# Designing a nanobody against a clostridial DUF1492 protein

The binder covers a helical surface on a DUF1492 domain-containing protein from Clostridium, where nonpolar side chains lie among charged and polar ones. It is a 125-residue nanobody that meets this surface with its three loops, CDR1, CDR2 and CDR3.

Target sequence: MDYVKEAENYLRSYNDLTSSVDNLKREISEINAELACIKNTDYSGMPHGSGSRLPDDILVNKLYRKQKAIEELKKTSRAINRIDYVLKKLSEGEGNEKHEKVLRLFYIEGARGQALEEALECSERHCYRLKGIAIRRLAVQLFGIKGLGE

Starting nanobody: QVQLQESGGGLVQAGGSLRLSCAASGRTLLTVAMGWFRKAPGKEREFVAAIDWLSGSTYYADSVKGRFAFSRDNAKNTVYLQMNSLKPEDTAVYYCVATNKFGGSPDSESYYNYWGQGTQVTVSS

In silico complex, binder last:
């Protein structure tokens, strides 16, 4: 198992996770609009549950879909927060100050070449050396002693 | 990390109107609620209004209900507080707030982990 490659894949998933959050928020907003439409329909004076023109199954289904989307949003948000936390911890300590930044630029933002050099204020060779050190440290944080390449 | 920038404060006569704006920037995707608090001289900060994106509900303090209207422009990551029928007791520094925490009370200060610097609203009699 190449744990450095697994650490790279972990970071590359960040953009998929943020896209999922955006999609889930949009889905929840759509469900809220549907629920508001039902609430604004004139059902006043009609008994609930028996002989009602609004089937309880429709309302229950929308609430269930919303609940599932919120649960998935919470899980996805926690995953993003965990990546952010792990990256923040990488830059703690002397000599480590640029480790979070290089990994975000390279794996999350996709910066290469001059854009990477300007953002990190270092030569291309030094940027790639820094990235190599930072990703190996991340692999250890994620996988423990296995991340040392045993 | 979310940065919040308020604008639109100022001096207005009682009975008048102002619209406050709050632009959010940074990692706004994870934000699930935004709102407004205010601090008047000699008083504790108090809740004014909030929108909870998950419930779709807008909440108002009793003291502003019916006079203030909260709205959001999702395309610009901006929220607005339309303040009508202003009274001298509405004089305060108004703070925009946001949170990425799930669960919590929209009227609780501790629910919000991002705070703007505030904008002064002064209502003269």
């Amino acid at each position: 198992m190449d744990y450095v490659k697994e650490a790279e894949n972990y970071l590359r998933s960040y953009n998929d996770l943020t896209s999922s959050v955006d999609n889930l928020k949009r889905e929840i907003s759509e469900i809220n609009a549907e629920l508001a439409c039902i609430k604004n329909t004139d059902y006043s004076g009609m008994p609930h549950g028996s002989g009602s023109r609004l089937p309880d199954d429709i309302l229950v289904n929308k609430l269930y879909r919303k609940q599932k989307a919120i649960e998935e949003l919470k899980k996805t948000s926690r995953a993003i927060n965990r990546i952010d936390y792990v990256l923040k911890k990488l830059s703690e300590g002397e000599g480590n100050e640029k480790h979070e930044k290089v990994l975000r630029l390279f794996y999350i933002e996709g910066a290469r070449g001059q854009a990477l050099e300007e953002a990190l204020e270092c030569s291309e060779r030094h940027c790639y050396r820094l990235k190599g050190i930072a990703i190996r440290r991340l692999a250890v944080q994620l996988f423990g002693i296995k991340g040392l390449g045993e | 990390q979310v940065q919040l920038q308020e604008s639109g404060g100022g001096l207005v006569q009682a009975g008048g109107s102002l619209r406050l704006s709050c632009a959010a920037s940074g990692r706004t995707l994870l934000t699930v609620a935004m709102g407004w608090f205010r601090k008047a001289p000699g008083k504790e900060r108090e809740f004014v209004a909030a929108i909870d994106w998950l419930s779709g509900s807008t909440y108002y303090a009793d003291s502003v209900k019916g006079r203030f209207a909260f709205s959001r422009d999702n395309a610009k990551n901006t929220v607005y507080l339309q303040m009508n029928s202003l009274k001298p007791e509405d004089t305060a520094v108004y703070y925009c707030v946001a949170t990425n925490k799930f669960g919590g009370s929209p009227d609780s200060e501790s629910y919000y982990n991002y705070w703007g610097q505030g904008t002064q609203v002064t209502v003269s009699s």

All structures and binding effects here come from scoring modelled interfaces, not from measurement. Residues are numbered sequentially along each chain, without an antibody numbering scheme. Mutations are always in the binder, and each variant is compared with the parent, the best design up to that point.

## 1. What does L30T do?

Leu30 in CDR1 rests against the target's Val21, Ser77 and Ile80. With threonine there, the variant is predicted to bind more weakly, and the parent stays. The model cannot place it reliably. Threonine is shorter and more polar, so it probably fills this largely nonpolar patch less well.

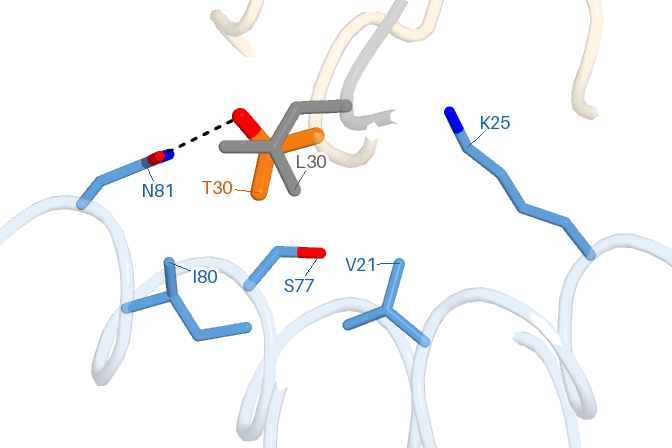
L30T near target Val21, Ser77 and Ile80, with the old side chain gray, the new one orange and target residues blue. Throughout, dashed lines are the polar contacts of just the one model drawn; a bond that most other predictions lack is treated as absent in the text.

## 2. How does R27Y/L29N/L54N fare?

In CDR1, Arg27 forms a salt bridge with target Asp84, while Leu29 lies against target Thr18, Val21 and Asp22 and makes a backbone hydrogen bond to Lys25. Leu54 in CDR2 makes backbone hydrogen bonds to target Asn32 and Lys66.

The result is a large predicted loss, with no dependable pose, and the mutations are dropped. A positive charge and two nonpolar side chains disappear together, so the blame cannot be divided.

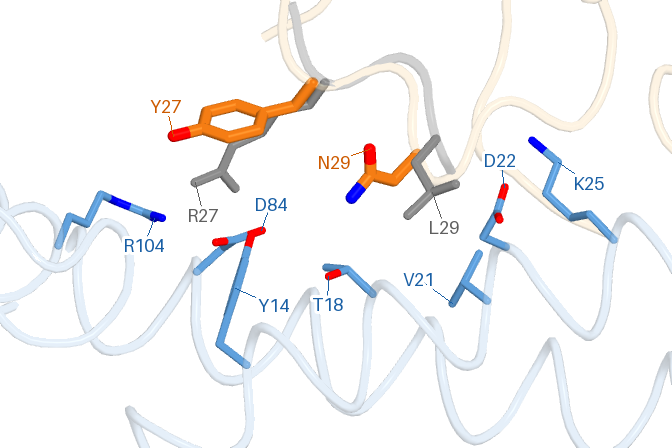
L29N and R27Y, laid onto the parent's pose, near target Thr18, Val21, Asp22 and Asp84.

## 3. What follows from R27Q/T28S/L54S?

This variant replaces Arg27, the partner of target Asp84, and Leu54, bonded to target Asn32 and Lys66. It also changes CDR1's Thr28, which only grazes target Lys25.

It is far inferior by the score and is set aside, its placement uncertain. Glutamine cannot form a salt bridge and serine lacks leucine's bulk, and either could matter.

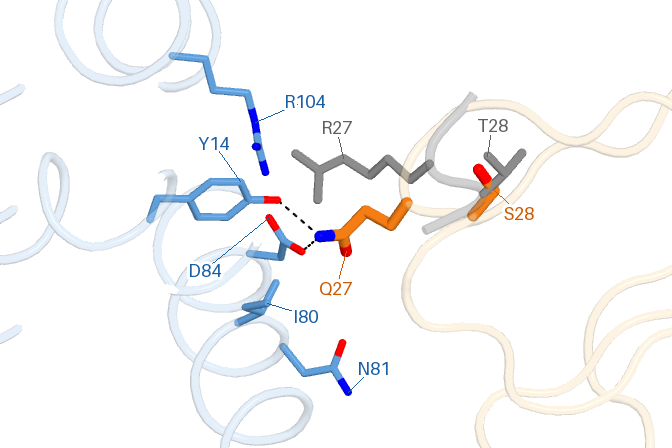
R27Q and T28S near target Tyr14, Asn81 and Asp84.

## 4. What is the effect of R27K/T31S/S55A?

Arg27 pairs with target Asp84, and Thr31 in CDR1 makes a backbone hydrogen bond to target Lys25. Ser55 in CDR2 just brushes target Asn32 and Lys66.

By the model, the variant is less likely to bind, so the parent remains. No trustworthy pose emerges to explain why. Lysine keeps the charge, while the other mutations remove a methyl and a hydroxyl group, showing that even conservative changes can be costly in combination.

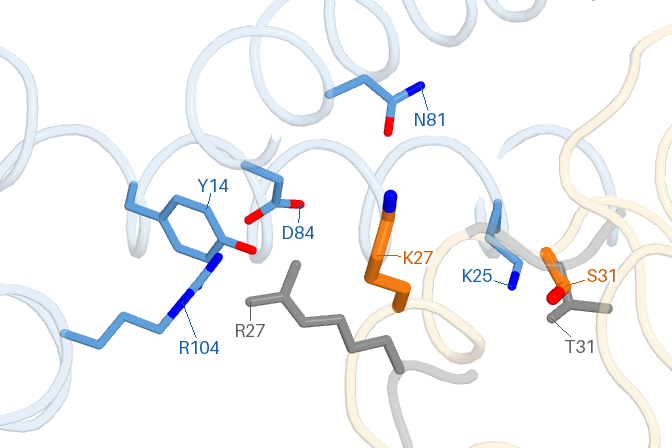
R27K and T31S near target Lys25, Asn81 and Asp84.

## 5. How does F102L compare?

Phe102 in CDR3 lies across the target's Leu73, Lys74 and Ser77. Leucine in its place is predicted to bind much more weakly and is not kept. The model settles on no clear arrangement. Since leucine is also hydrophobic, the site probably needs the size or flat shape of the ring.

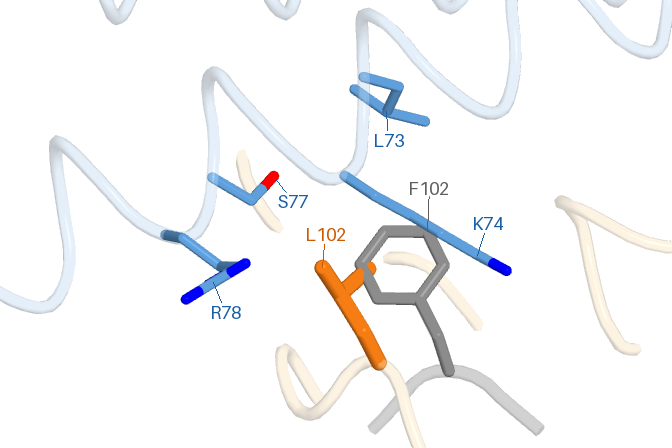
F102L near target Leu73, Lys74 and Ser77.

## 6. What happens with W53L/L54N?

Both positions are in CDR2, where Trp53 leans on target Lys25 and Leu54 has its backbone bonds to target Asn32 and Lys66. A large predicted loss follows, without a convincing pose, and the parent is unchanged. Every variant so far that makes position 54 polar has fared badly, though none has isolated that change.

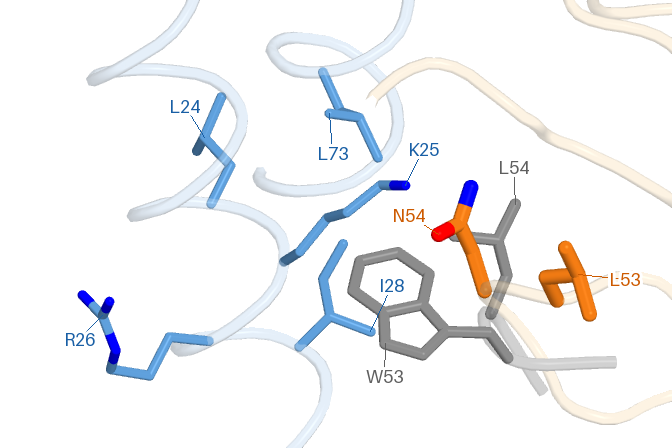
L54N and W53L near target Lys25, Ile28 and Leu73.

## 7. What does R27K/T31I bring?

These CDR1 mutations replace Arg27, salt-bridged to target Asp84, and Thr31, with its backbone bond to target Lys25. The variant is predicted to bind more tightly and becomes the parent.

Lys27 keeps the salt bridge, packs against Asp84 and adds a hydrogen bond to target Asn81. Ile31 retains the backbone bond. Lysine may fit this polar spot better, but R27K also appeared in variant 4, so the accompanying residues evidently matter and neither mutation earns sole credit.

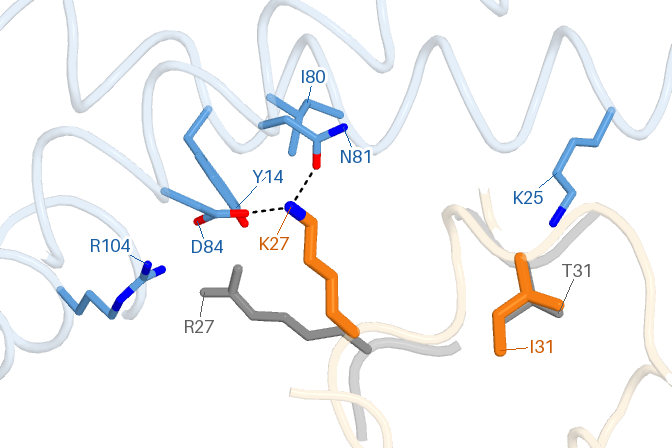
R27K and T31I near target Lys25, Asn81 and Asp84.

## 8. Where does S55T/N100D/G103E lead?

Ser55 lightly touches target Asn32 and Lys66. In CDR3, Asn100 skims target Asn81, and Gly103 has no lasting contact. This variant is superior by the score, and all three mutations carry forward.

Glu103 forms a salt bridge with target Lys74, and the binder's Trp53 gains a backbone hydrogen bond to target Asn32. Thr55 remains marginal, and Asp100 has no steady partner on the target. The new charge pair is a plausible cause, though it is not tested alone.

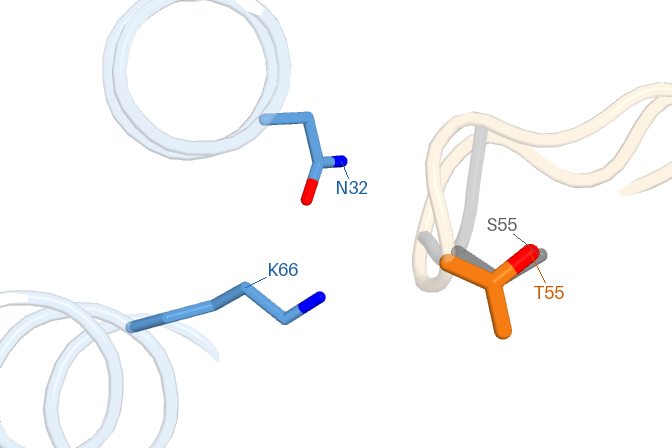
S55T near target Asn32 and Lys66.

## 9. How does L29N/L54T/G56R turn out?

Leu29 covers target Thr18, Val21 and Asp22, and Leu54 bonds to target Asn32 and Lys66. Gly56 in CDR2 scarcely reaches target Asn32. The model finds this variant far less likely to bind, and it is discarded.

The nanobody adopts a different pose. Asn29 keeps the backbone bond to target Lys25 but trades its packing for a hydrogen bond to Asn81. Thr54 moves against target Lys25 and Arg26, while Arg56 finds no stable contact. The leucines may have helped hold the earlier orientation.

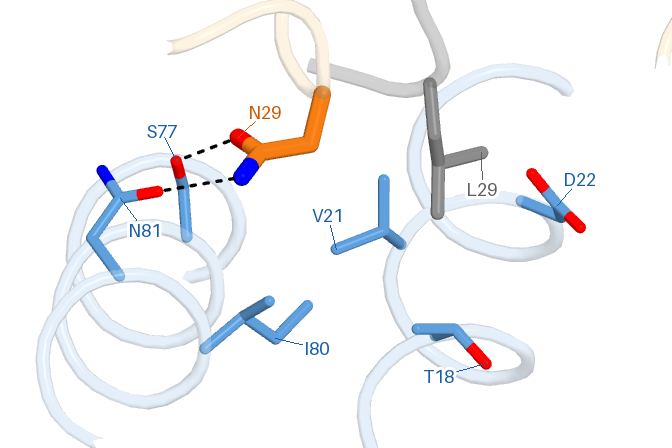
L29N near target Thr18, Val21, Asp22 and Asn81.

## 10. What comes of K27R/I31T/T55S?

These mutations restore three starting residues. In the parent, Lys27 engages target Asn81 and Asp84, Ile31 has a backbone bond to Lys25, and Thr55 grazes Asn32 and Lys66. The reversal gives a predicted loss, so the parent stands.

Arg27 still pairs with Asp84, but leaves Asn81 to pack against and hydrogen-bond with target Tyr14. It also comes close to target Arg104, and repulsion between these like charges may contribute. Contacts at positions 31 and 55 are unchanged.

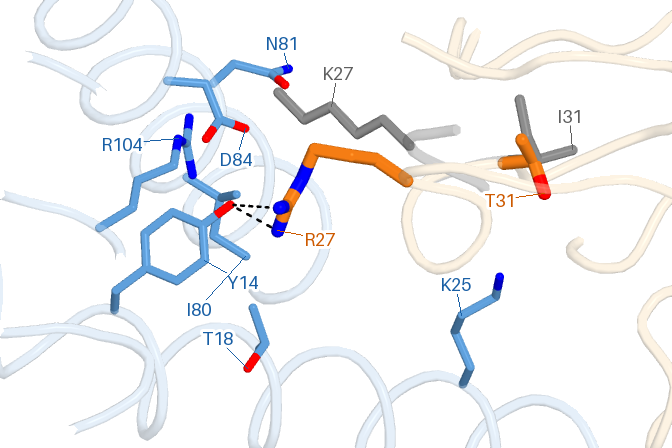
K27R and I31T near target Tyr14, Lys25, Asp84 and Arg104.

## 11. What does L29F change?

Leu29 sits on target Thr18, Val21 and Asp22, with a backbone bond to Lys25. The phenylalanine variant is inferior by the score, and leucine stays.

Phe29 keeps that bond and touches target Thr18, Val21 and Ile80. However, the binder's Lys27 loses its hydrogen bond to target Asn81, and Leu30 comes away from Val21 and Ser77. The larger ring seems to find room at its neighbors' expense.

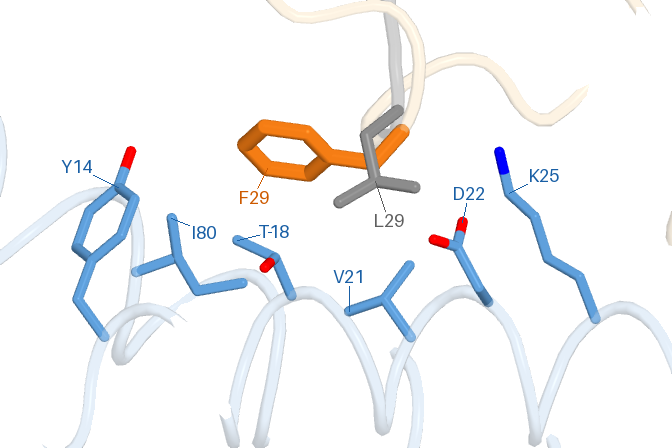
L29F near target Thr18, Val21, Asp22 and Ile80.

## 12. How does the interface respond to L54I?

Leu54 supplies the backbone bonds to target Asn32 and Lys66. Its isomer isoleucine is predicted to bind much more weakly and is not adopted.

Ile54 touches target Ile70, but those bonds are gone. Isoleucine branches next to the backbone, which may shift the loop out of bonding position. Side-chain shape can thus matter even when the contact runs through the backbone.

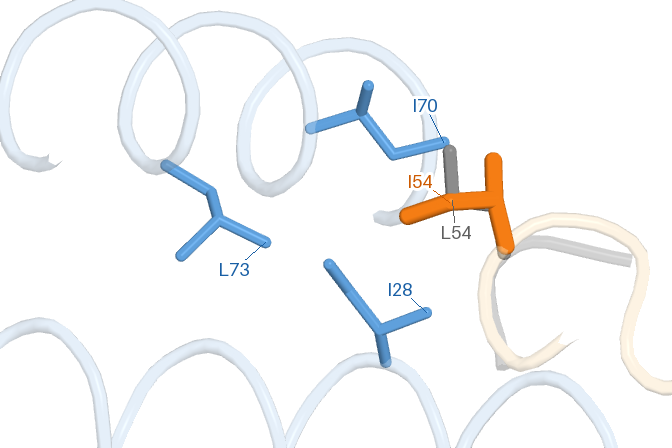
L54I near target Ile28, Ile70 and Leu73.

## 13. What results from F102P?

Proline replaces the Phe102 ring that covers target Leu73, Lys74 and Ser77. The predicted loss is large, the pose is unresolved, and Phe102 is retained. Like leucine in variant 5, proline offers less surface and no aromatic face. It also constrains the backbone, which may distort CDR3.

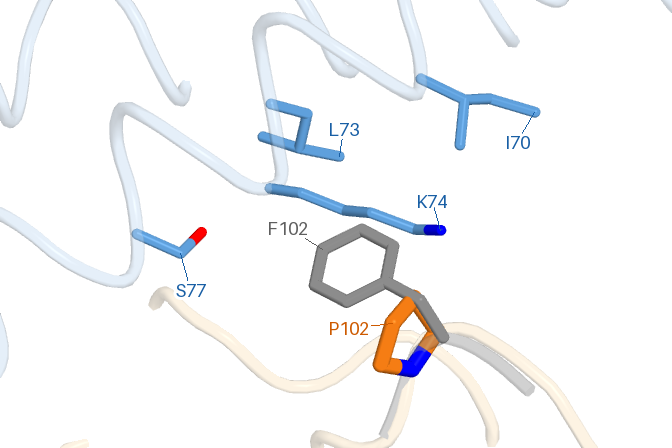
F102P, laid onto the parent's pose, near target Ile70, Leu73, Lys74 and Ser77.

## 14. How does K27N/L29Y/F102V perform?

Lys27 contacts target Asn81 and Asp84, Leu29 packs against Thr18, Val21 and Asp22, and Phe102 against Leu73, Lys74 and Ser77. By the model, this variant is much less likely to bind, and it goes no further.

With no reliable pose, the causes remain inferences. Position 27 loses its charge, while enlarging residue 29 and shrinking residue 102 each echo an earlier unfavorable single mutation.

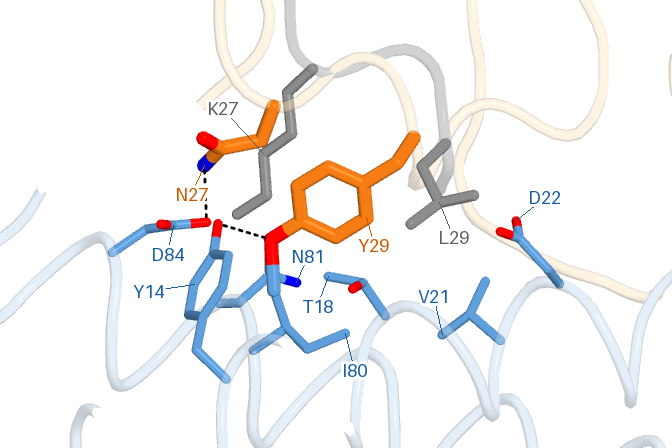
L29Y and K27N near target Thr18, Val21, Asn81 and Asp84.

## 15. What difference does W53D make?

In the current parent, Trp53 contacts the target through a backbone hydrogen bond to Asn32. Aspartate brings a predicted gain, and this variant becomes the parent.

Asp53 keeps the same bond and adds no new partner, so its contacts do not explain the gain. The bulky ring appears dispensable here, and a negative charge might suit a target surface with several lysines.

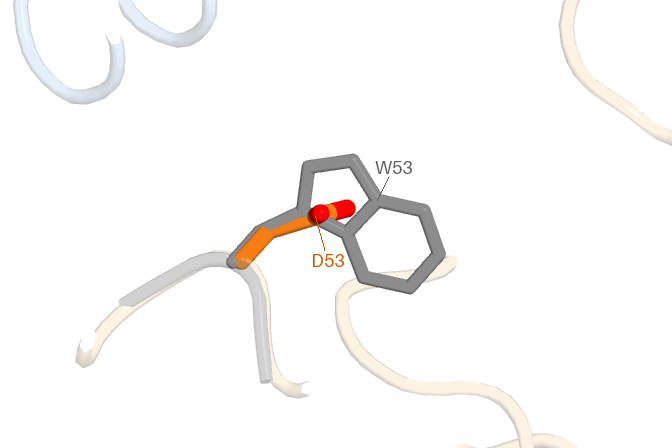
W53D, with no target residue close enough to be drawn.

## 16. What is the result of L54D?

Leu54 now packs against target Ile70, besides bonding to Asn32 and Lys66. The aspartate variant ranks far below the parent by the score, so Leu54 remains.

The model offers no firm pose. A charge is probably unwelcome beside Ile70, and together with L54I this suggests that the site needs both leucine's nonpolar character and its shape.

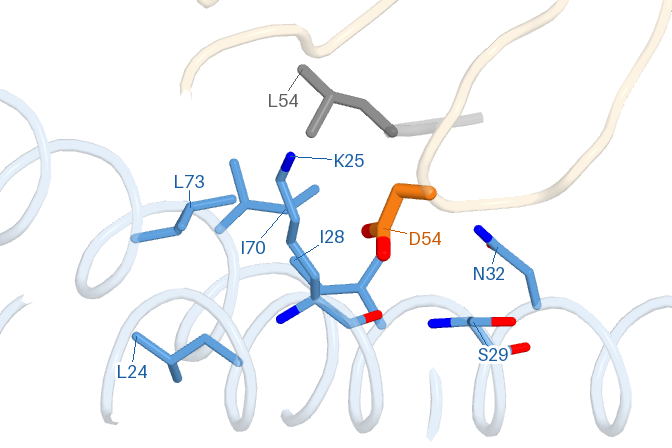
L54D, laid onto the parent's pose, near target Ile28, Asn32 and Ile70.

## The final design and what the target wants

The best design is variant 15, carrying R27K/T31I/W53D/S55T/N100D/G103E. It is predicted to bind much more tightly than the starting nanobody, and its interface is modelled with confidence.

Final nanobody: QVQLQESGGGLVQAGGSLRLSCAASGKTLLIVAMGWFRKAPGKEREFVAAIDDLTGSTYYADSVKGRFAFSRDNAKNTVYLQMNSLKPEDTAVYYCVATDKFEGSPDSESYYNYWGQGTQVTVSS

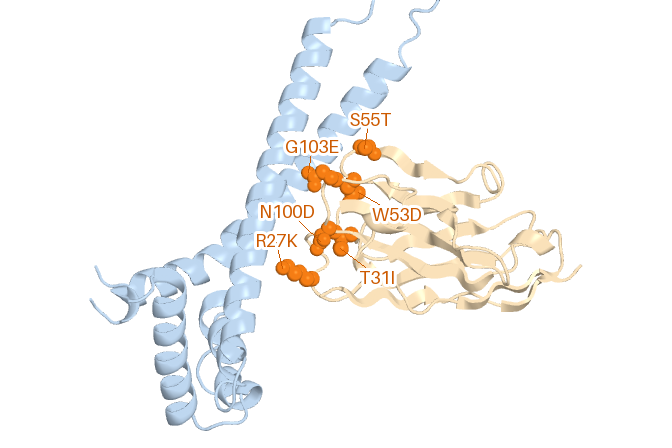
The whole final complex, with the target pale blue, the binder pale orange and side chains that differ from the start as orange spheres.

The predictions favor a core of well-fitted nonpolar side chains. Leu29 covers target Thr18 and Val21, and Leu30 covers Val21, Ser77 and Ile80. Phe102 spans target Ile70, Leu73, Lys74 and Ser77, while Leu54 meets Ile70. Backbone hydrogen bonds link binder positions 29 and 31 to target Lys25, position 53 to Asn32, and position 54 to Asn32 and Lys66.

Around that core, the model favors complementary charges: Lys27 beside target Asp84 and Asn81, and Glu103 beside target Lys74. Both arrived in combined mutations, as did Ile31, Thr55 and Asp100, so their individual worth is uncertain. Only the preference for aspartate over tryptophan at position 53 is an isolated gain.

The predictions argue against a bulky ring at binder position 29, a small polar residue at 30, isoleucine or polar residues at 54, and smaller, nonaromatic residues at 102. Removing the positive charge at 27 also looks risky, although it was tried only alongside other mutations.